The target is a bifunctional deaminase-reductase domain protein from Salinispora.

Target sequence: MGRVVLDMTVSVNGCIAGPNGEPEWLHEWFFAPSPESQAIVEEQQRSIGAMVMGRRTYDQGASQDGFLDNPFPVEHFVVSHSTPEQVAKGDTVFHFVPDVAEAVRRAQVAAGEREVTIGGGAQIAQQCLAAGLVDEIRLAVRPMVINDGIQLFDATALRLENIGVISTPQATHLRFQILH

Starting binder sequence: MADIQIKLGYLLTIDFSDPDYVADMMQLVLENIDLDPKFVEDAMKELEEIVKIKDKDEKKKELRALIKKVLKKVRQ

All complexes described here are computer models, and the binding outcomes are predicted from them rather than measured.

## Design 1: positions 6 and 18

Combining p.Ile6Leu and p.Asp18Tyr in the starting binder is expected to raise affinity greatly. In helix 1, Leu6 keeps isoleucine's contacts with target Gln45, Pro71 and Phe72 and also reaches Phe30. In the following loop, Asp18 has no lasting partner, whereas Tyr18 lies along target Gly21, Glu22 and Pro23 and hydrogen-bonds to the Asn20 backbone. Either substitution may help by burying more surface, although binder Asp3 loses its hydrogen bond to target Gln38. This design becomes the template, on which further substitutions are made and judged.

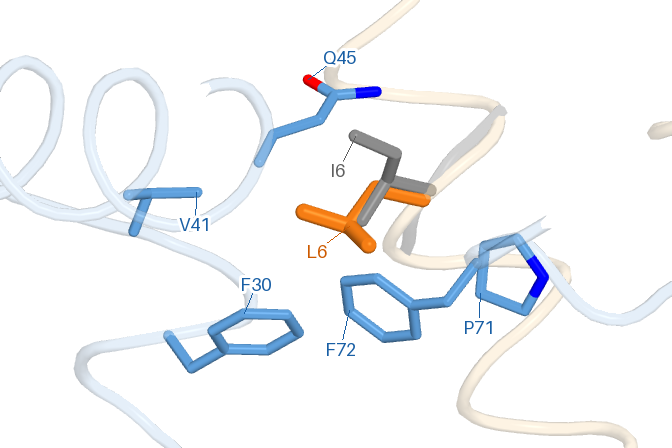
The p.Ile6Leu site, with the old side chain in gray, the new one in orange, and target Phe30, Val41, Gln45, Pro71 and Phe72 in blue. In every panel, a dashed line is a polar contact in that particular model; the discussion ignores those that don't recur across predictions.

## Design 2: positions 6 and 7

The binder with p.Leu6His and p.Lys7Gly is predicted to be a much weaker hit than the template. It cannot be placed reliably on the target, so its contacts are unknown. Histidine brings polarity to Leu6's largely hydrophobic site, while glycine removes the chain that rests against target Phe30 and Phe31 and may loosen helix 1. Neither is kept.

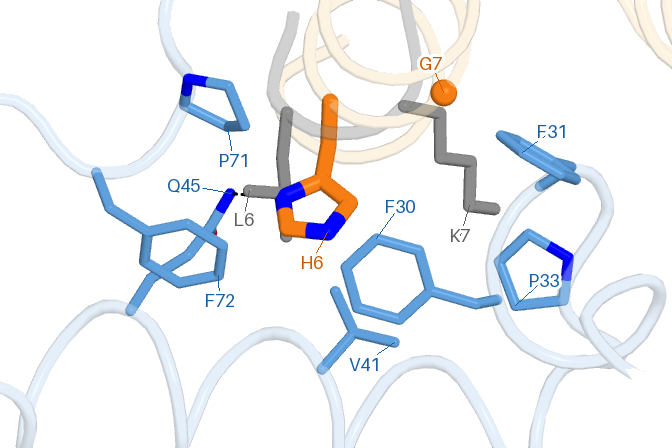
Substitutions p.Leu6His and p.Lys7Gly, shown with target Phe30, Phe31, Gln45, Pro71 and Phe72.

## Design 3: positions 12 and 18

Pairing p.Leu12Phe with p.Tyr18Met probably impairs binding severely, according to the models. Phe12 trades leucine's contact with target Asp69 for Gly66 and a backbone hydrogen bond to Gln64. Met18 retains only target Pro23, suggesting that a flexible chain covers this loop less well than tyrosine. Binder Thr13 also loses target Phe67, and new contacts from binder Asp3 and Ile14 apparently do not compensate. The template stands.

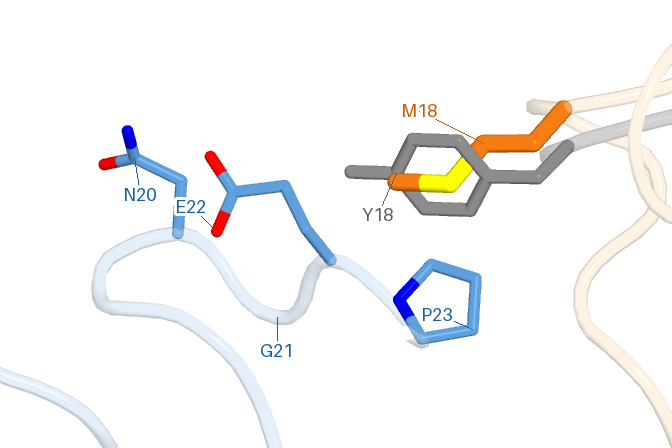
Substitution p.Tyr18Met beside target Asn20, Gly21, Glu22 and Pro23.

## Design 4: positions 6 and 10

The predicted effect of p.Leu6His with p.Tyr10Gly on binding is negative. His6 hydrogen-bonds to target Gln45 and keeps Pro71, but loses Phe30 and Phe72. Where Tyr10 leans against target Phe30 and Phe31, Gly10 only grazes Phe31 and Pro71. Lost hydrophobic contact seems to outweigh the polar gains, which include a hydrogen bond from binder Asp3 to target Gln38. Both substitutions are dropped.

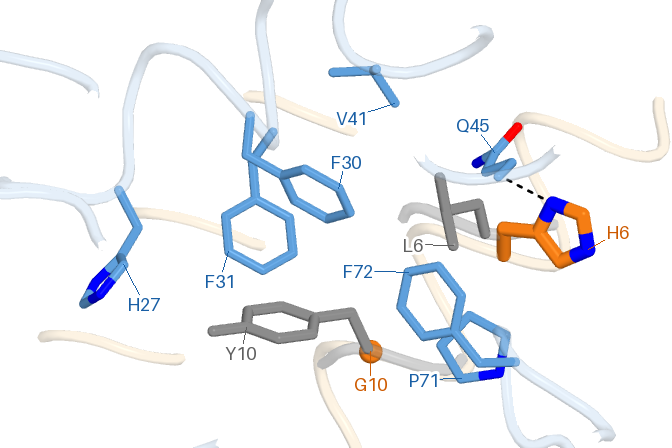
Substitutions p.Leu6His and p.Tyr10Gly near target Phe30, Phe31, Gln45, Pro71 and Phe72.

## Design 5: positions 29 and 75

For the variant with p.Val29Glu and p.Arg75Gln, the computed strength of binding shrinks sharply. No dependable complex emerges. In the template, Val29 in helix 2 touches target Phe31, and Arg75 in helix 4 forms a salt bridge with target Asp69. Placing a carboxylate against an aromatic ring and removing a charge pair could each be costly. The template is unchanged.

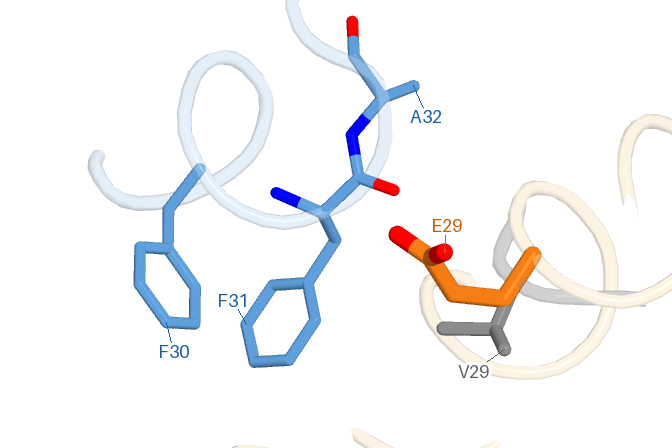
Substitution p.Val29Glu, overlaid on the template's pose, with target Phe30, Phe31 and Ala32.

## Design 6: positions 10, 13, 24 and 32

The variant with p.Tyr10His, p.Thr13Asp, p.Asp24Leu and p.Asn32Gly is predicted to bind the target far worse. Its placement is uncertain, leaving only the template's contacts as a guide. There, Tyr10 meets target Phe30 and Phe31, Thr13 meets target Gly66 and Phe67, Asp24 meets target Trp25, and Asn32 brushes target Ala32. A new charge beside target Phe67 is one plausible problem, but the effects cannot be separated. None is carried forward.

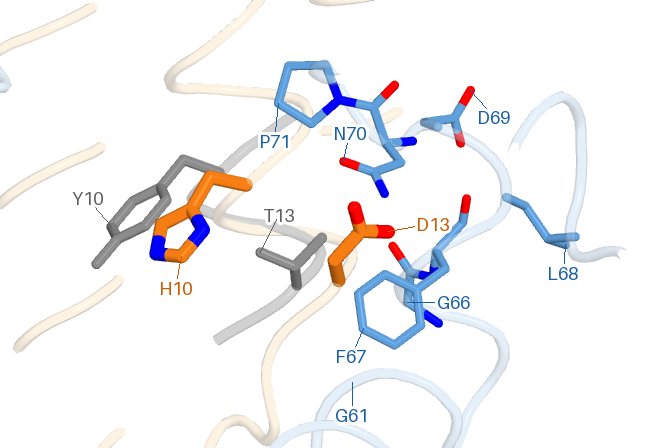
Substitutions p.Tyr10His and p.Thr13Asp, overlaid on the template's pose, with target Gly61, Gly66, Phe67 and Pro71.

## Design 7: positions 3 and 16

Introducing p.Asp3Ser and p.Phe16Trp into the binder is expected to raise affinity. Asp3 only skims target Val41 and Gln45, while the Ser3 replacement hydrogen-bonds to target Gln38, which may secure the start of helix 1. Neither ring at loop position 16 engages the target consistently, so the contacts cannot explain any contribution from tryptophan. Binder Arg64 loses a hydrogen bond to the target Gln64 backbone. Both substitutions enter the template.

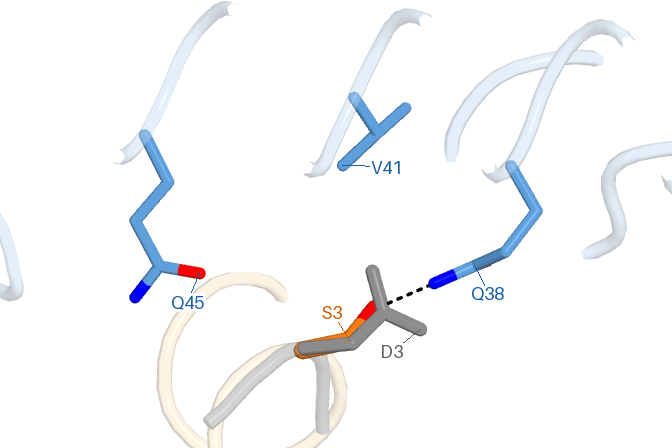
Substitution p.Asp3Ser with target Gln38, Val41 and Gln45.

## Design 8: positions 11 and 71

With p.Leu11Asn and p.Leu71Gly, the binder is modelled as a far weaker hit than the template. No trustworthy binding arrangement is found. Asparagine puts a polar amide where Leu11 covers target Phe31. Glycine removes the Leu71 side chain that adjoins target Asp69, and may also destabilize helix 4. Both leucines stay.

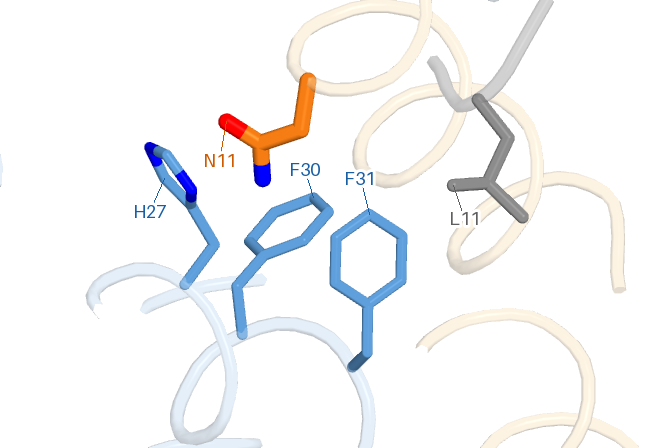
Substitution p.Leu11Asn, overlaid on the template's pose, with target His27, Phe30 and Phe31.

## Design 9: positions 11 and 28

Together, p.Leu11Arg and p.Leu28Gly are predicted to impair binding badly. Again the complex is too uncertain to read. In the template, both leucines touch target Phe31, and Leu28 also meets target Glu28 and Ala32. Adding a charge on helix 1 and removing a side chain from helix 2 plausibly breaks up the nonpolar enclosure around that ring. The template keeps its leucines.

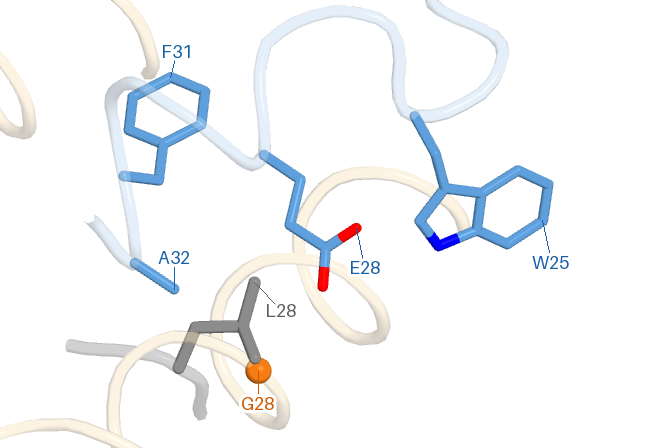
Substitution p.Leu28Gly with target Trp25, Glu28, Phe31 and Ala32.

## Design 10: positions 9 and 18

The computed effect of p.Gly9Leu with p.Tyr18Asp on binding is negative. Gly9 hardly reaches target Asp69 and Pro71, whereas Leu9 settles against target Phe67, Pro71 and Phe72. Asp18, however, gives up tyrosine's hold on the target loop from Asn20 to Pro23. Elsewhere, binder Gln5 and Tyr10 gain contacts while Leu12, Asp15 and Tyr21 lose some. Losing the loop may mask a benefit from Leu9, or its bulk may itself shift the interface. Neither is retained.

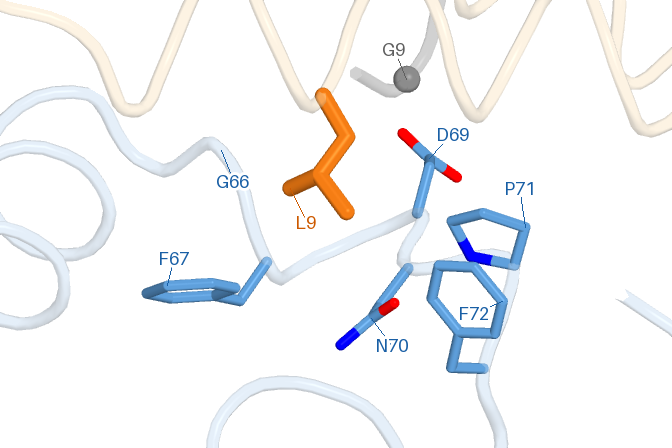
Substitution p.Gly9Leu near target Phe67, Asp69, Pro71 and Phe72.

## Design 11: positions 13 and 15

For the variant with p.Thr13Val and p.Asp15His, the predicted strength of binding persists at about the template's level. Valine replaces threonine's hydroxyl with a methyl group and touches target Gly61 and Gly66 as well as Phe67. His15 leaves aspartate's partner, target Gln60, for Pro23 and His27. The substitutions may each be neutral or may offset one another, and the template remains as it is.

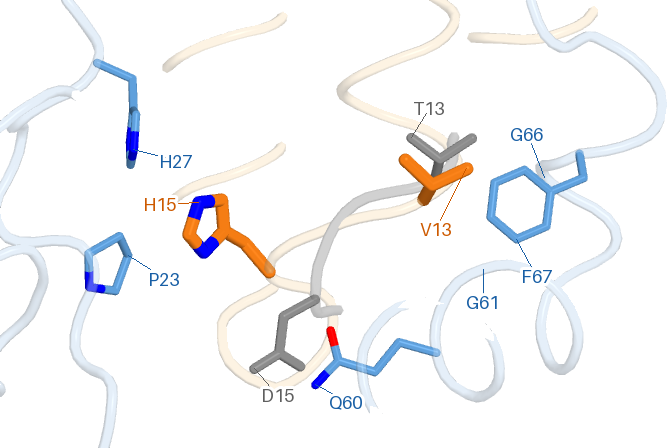
Substitutions p.Thr13Val and p.Asp15His with target Pro23, His27, Gln60, Gly61, Gly66 and Phe67.

## Design 12: positions 13 and 32

The variant with p.Thr13Ile and p.Asn32Arg is expected to bind the target better. Thr13 contacts target Phe67, while the larger, nonpolar Ile13 also spans target Gly61, Gly66 and Pro71. Glycines leave backbone exposed, which a branched hydrocarbon may cover well. In helix 2, the long Arg32 side chain rests against target Ala32, which asparagine scarcely reaches. Either could account for the gain, and both join the template.

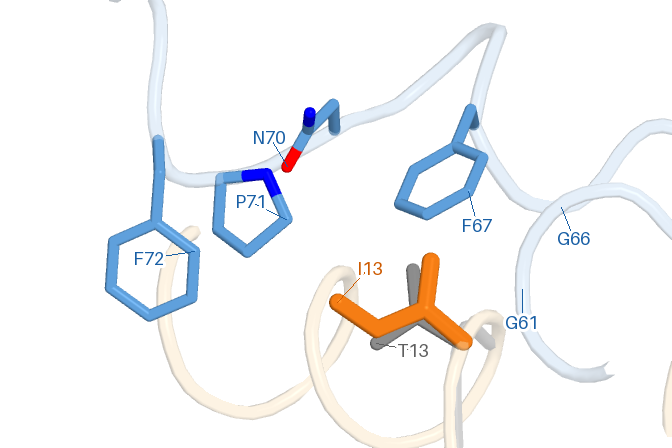
Substitution p.Thr13Ile among target Gly61, Gly66, Phe67 and Pro71.

## Design 13: positions 6 and 12

Placing p.Leu6Val and p.Leu12His in the binder is expected to lower affinity. The shorter Val6 keeps target Gln45 and Pro71 but falls short of Phe30 and Phe72, suggesting that this site needs reach as well as hydrophobicity. His12 contacts target Gly66 in place of Asp69. Binder Trp16 picks up target Gln64, and binder Tyr21 and Met25 pick up target His27, apparently without making up the loss. The template is retained.

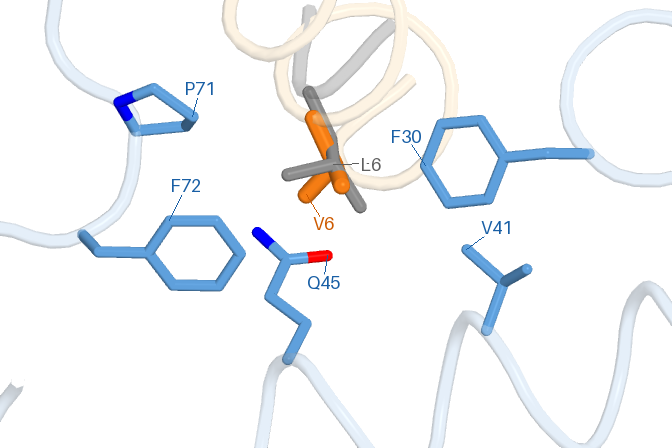
Substitution p.Leu6Val with target Phe30, Val41, Gln45, Pro71 and Phe72.

## Design 14: positions 10, 18, 61 and 75

The binder with p.Tyr10Leu, p.Tyr18Asp, p.Lys61Glu and p.Arg75Gln is a weaker predicted hit than the template. Leu10 keeps target Phe30 and exchanges Phe31 for Pro71 and Phe72. Asp18 lets go of the target loop from Asn20 to Pro23, and Gln75 forfeits the salt bridge to target Asp69. Binder position 61 has no regular partner before or after. The losses at positions 18 and 75 are the likeliest explanation, though neither is isolated. All are set aside.

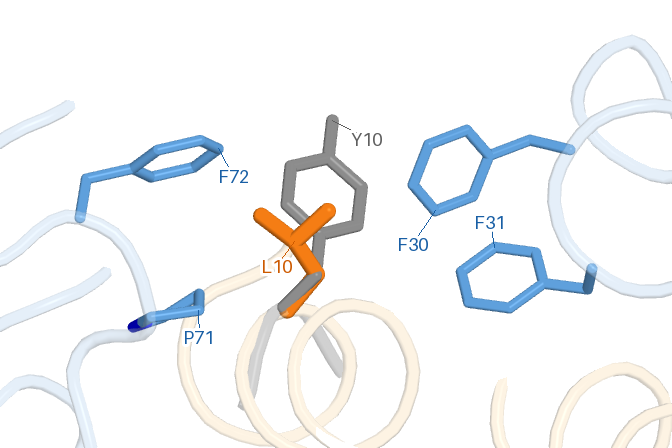
Substitution p.Tyr10Leu beside target Phe30, Phe31, Pro71 and Phe72.

## Design 15: positions 3, 13, 18 and 32

In the models, combining p.Ser3Asp, p.Ile13Thr, p.Tyr18Phe and p.Arg32Asn probably impairs binding. Phe18 still covers target Gly21, Glu22 and Pro23 but, lacking the hydroxyl, loses the hydrogen bond to Asn20. Thr13 retreats to target Phe67 alone, and Asn32 nearly loses target Ala32. Asp3 maintains a hydrogen bond to target Gln38, while binder Lys7 loses its own. Because the other substitutions restore starting residues, the tyrosine hydroxyl's share is unclear. The template stands.

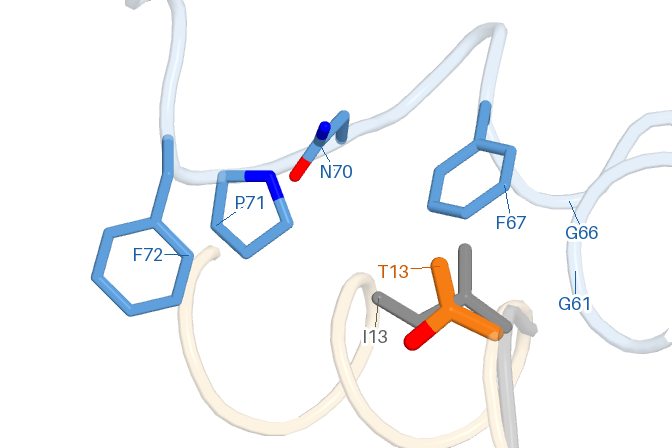
Substitution p.Ile13Thr with target Gly61, Gly66, Phe67 and Pro71.

## Design 16: positions 12 and 25

The modelled effect of p.Leu12Asn with p.Met25Lys on binding is strongly negative. Met25 in helix 2 touches target Trp25 and Phe31, whereas Lys25 keeps only the latter and brings a charge to an aromatic patch. Asn12 shifts from target Asp69 to Gly66. Binder Tyr21 also loses target Trp25 and its hydrogen bond to the His27 backbone, and binder Ile13 loses target Gly61, suggesting wider loosening. Neither substitution is kept.

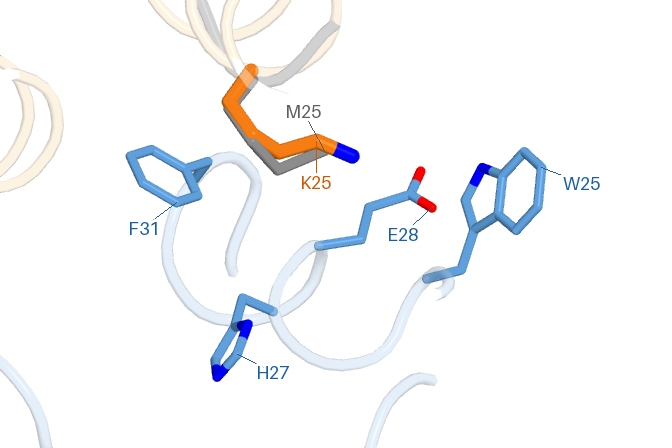
Substitution p.Met25Lys near target Trp25, His27, Glu28 and Phe31.

## Design 17: positions 7 and 10

For the variant with p.Lys7Arg and p.Tyr10Asp, the expected strength of binding shrinks. Arg7 preserves lysine's contacts with target Phe30, Phe31 and Gln38, adding Pro33 and a hydrogen bond to the Phe30 backbone. Binder Lys68 also gains a salt bridge to target Asp69. Asp10, however, loses target Phe31 and sits against Phe30, where the cost of stripping water from a carboxylate may exceed those gains. The template does not change.

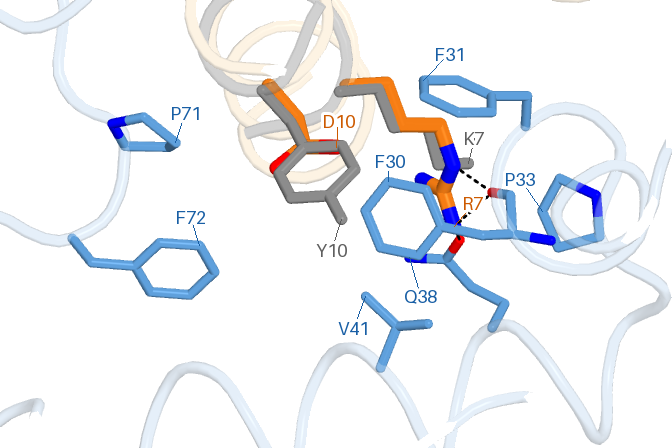
Substitutions p.Lys7Arg and p.Tyr10Asp with target Phe30, Phe31, Pro33 and Gln38.

## Design 18: positions 4, 7, 10 and 19

The variant with p.Ile4Val, p.Lys7Gln, p.Tyr10Val and p.Pro19Val is predicted to bind the target better. Gln7 stays against target Phe30 and Phe31, hydrogen-bonding to the Phe30 backbone instead of Gln38. Val10 keeps target Phe30 and swaps Phe31 for Phe72, so a ring seems unnecessary here. Binder Arg32 gains a hydrogen bond to the target Pro33 backbone. Binder positions 4 and 19 make no persistent contact in either form, though indirect effects are possible. No substitution can be credited alone, and all are carried forward.

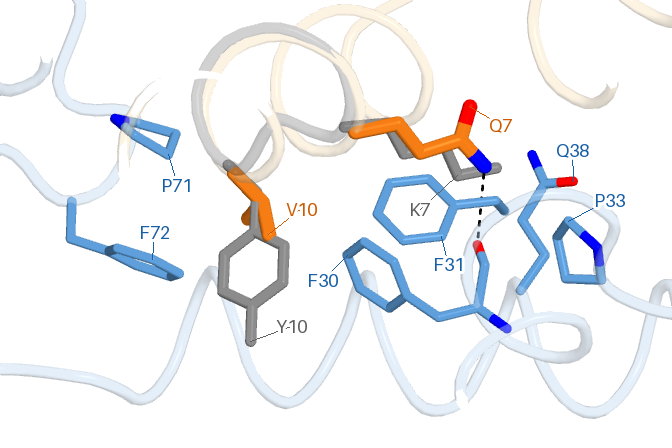
Substitutions p.Lys7Gln and p.Tyr10Val with target Phe30, Phe31, Pro33, Gln38 and Phe72.

## The resulting binder

Design 18 is the best overall, with a confidently modelled interface and far better predicted binding than the starting binder. It carries p.Asp3Ser, p.Ile4Val, p.Ile6Leu, p.Lys7Gln, p.Tyr10Val, p.Thr13Ile, p.Phe16Trp, p.Asp18Tyr, p.Pro19Val and p.Asn32Arg.

Final binder sequence: MASVQLQLGVLLIIDWSYVDYVADMMQLVLERIDLDPKFVEDAMKELEEIVKIKDKDEKKKELRALIKKVLKKVRQ

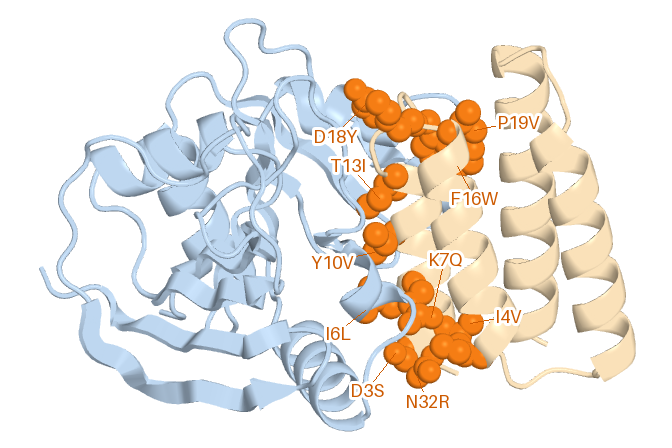
The whole final complex, with the target in pale blue, the binder in pale orange and the side chains that differ from the start as orange spheres.

## What the target wants from a binder

The predictions favor nonpolar coverage of target Phe30, Phe31, Phe67, Pro71 and Phe72, although each positional preference is inferred from combined substitutions. On binder helix 1, that means leucine's reach at position 6, a hydrophobic residue such as valine at 10, and isoleucine at 13. Binder Leu11, Met25, Leu28 and Val29 surround target Phe31, while binder Tyr21 engages target Trp25 and His27.

Around this core, the models favor tyrosine at binder position 18, offering both a ring and a hydrogen bond to the target loop from Asn20 to Pro23. They also favor a small polar serine at binder position 3, and Gln7 and Arg32, which hydrogen-bond to the target backbone. Binder Leu12, Leu71 and the positively charged Arg75 are best left beside target Asp69.

The changes to avoid are those that accompany weaker predicted binding: charged or strongly polar residues at binder positions 6, 10, 11, 25 and 29, aspartate at 13, glycine in place of helical interface residues, and replacement of Leu12 or Tyr18. In these models, added hydrogen bonds and salt bridges do not appear to repay the loss of hydrophobic packing.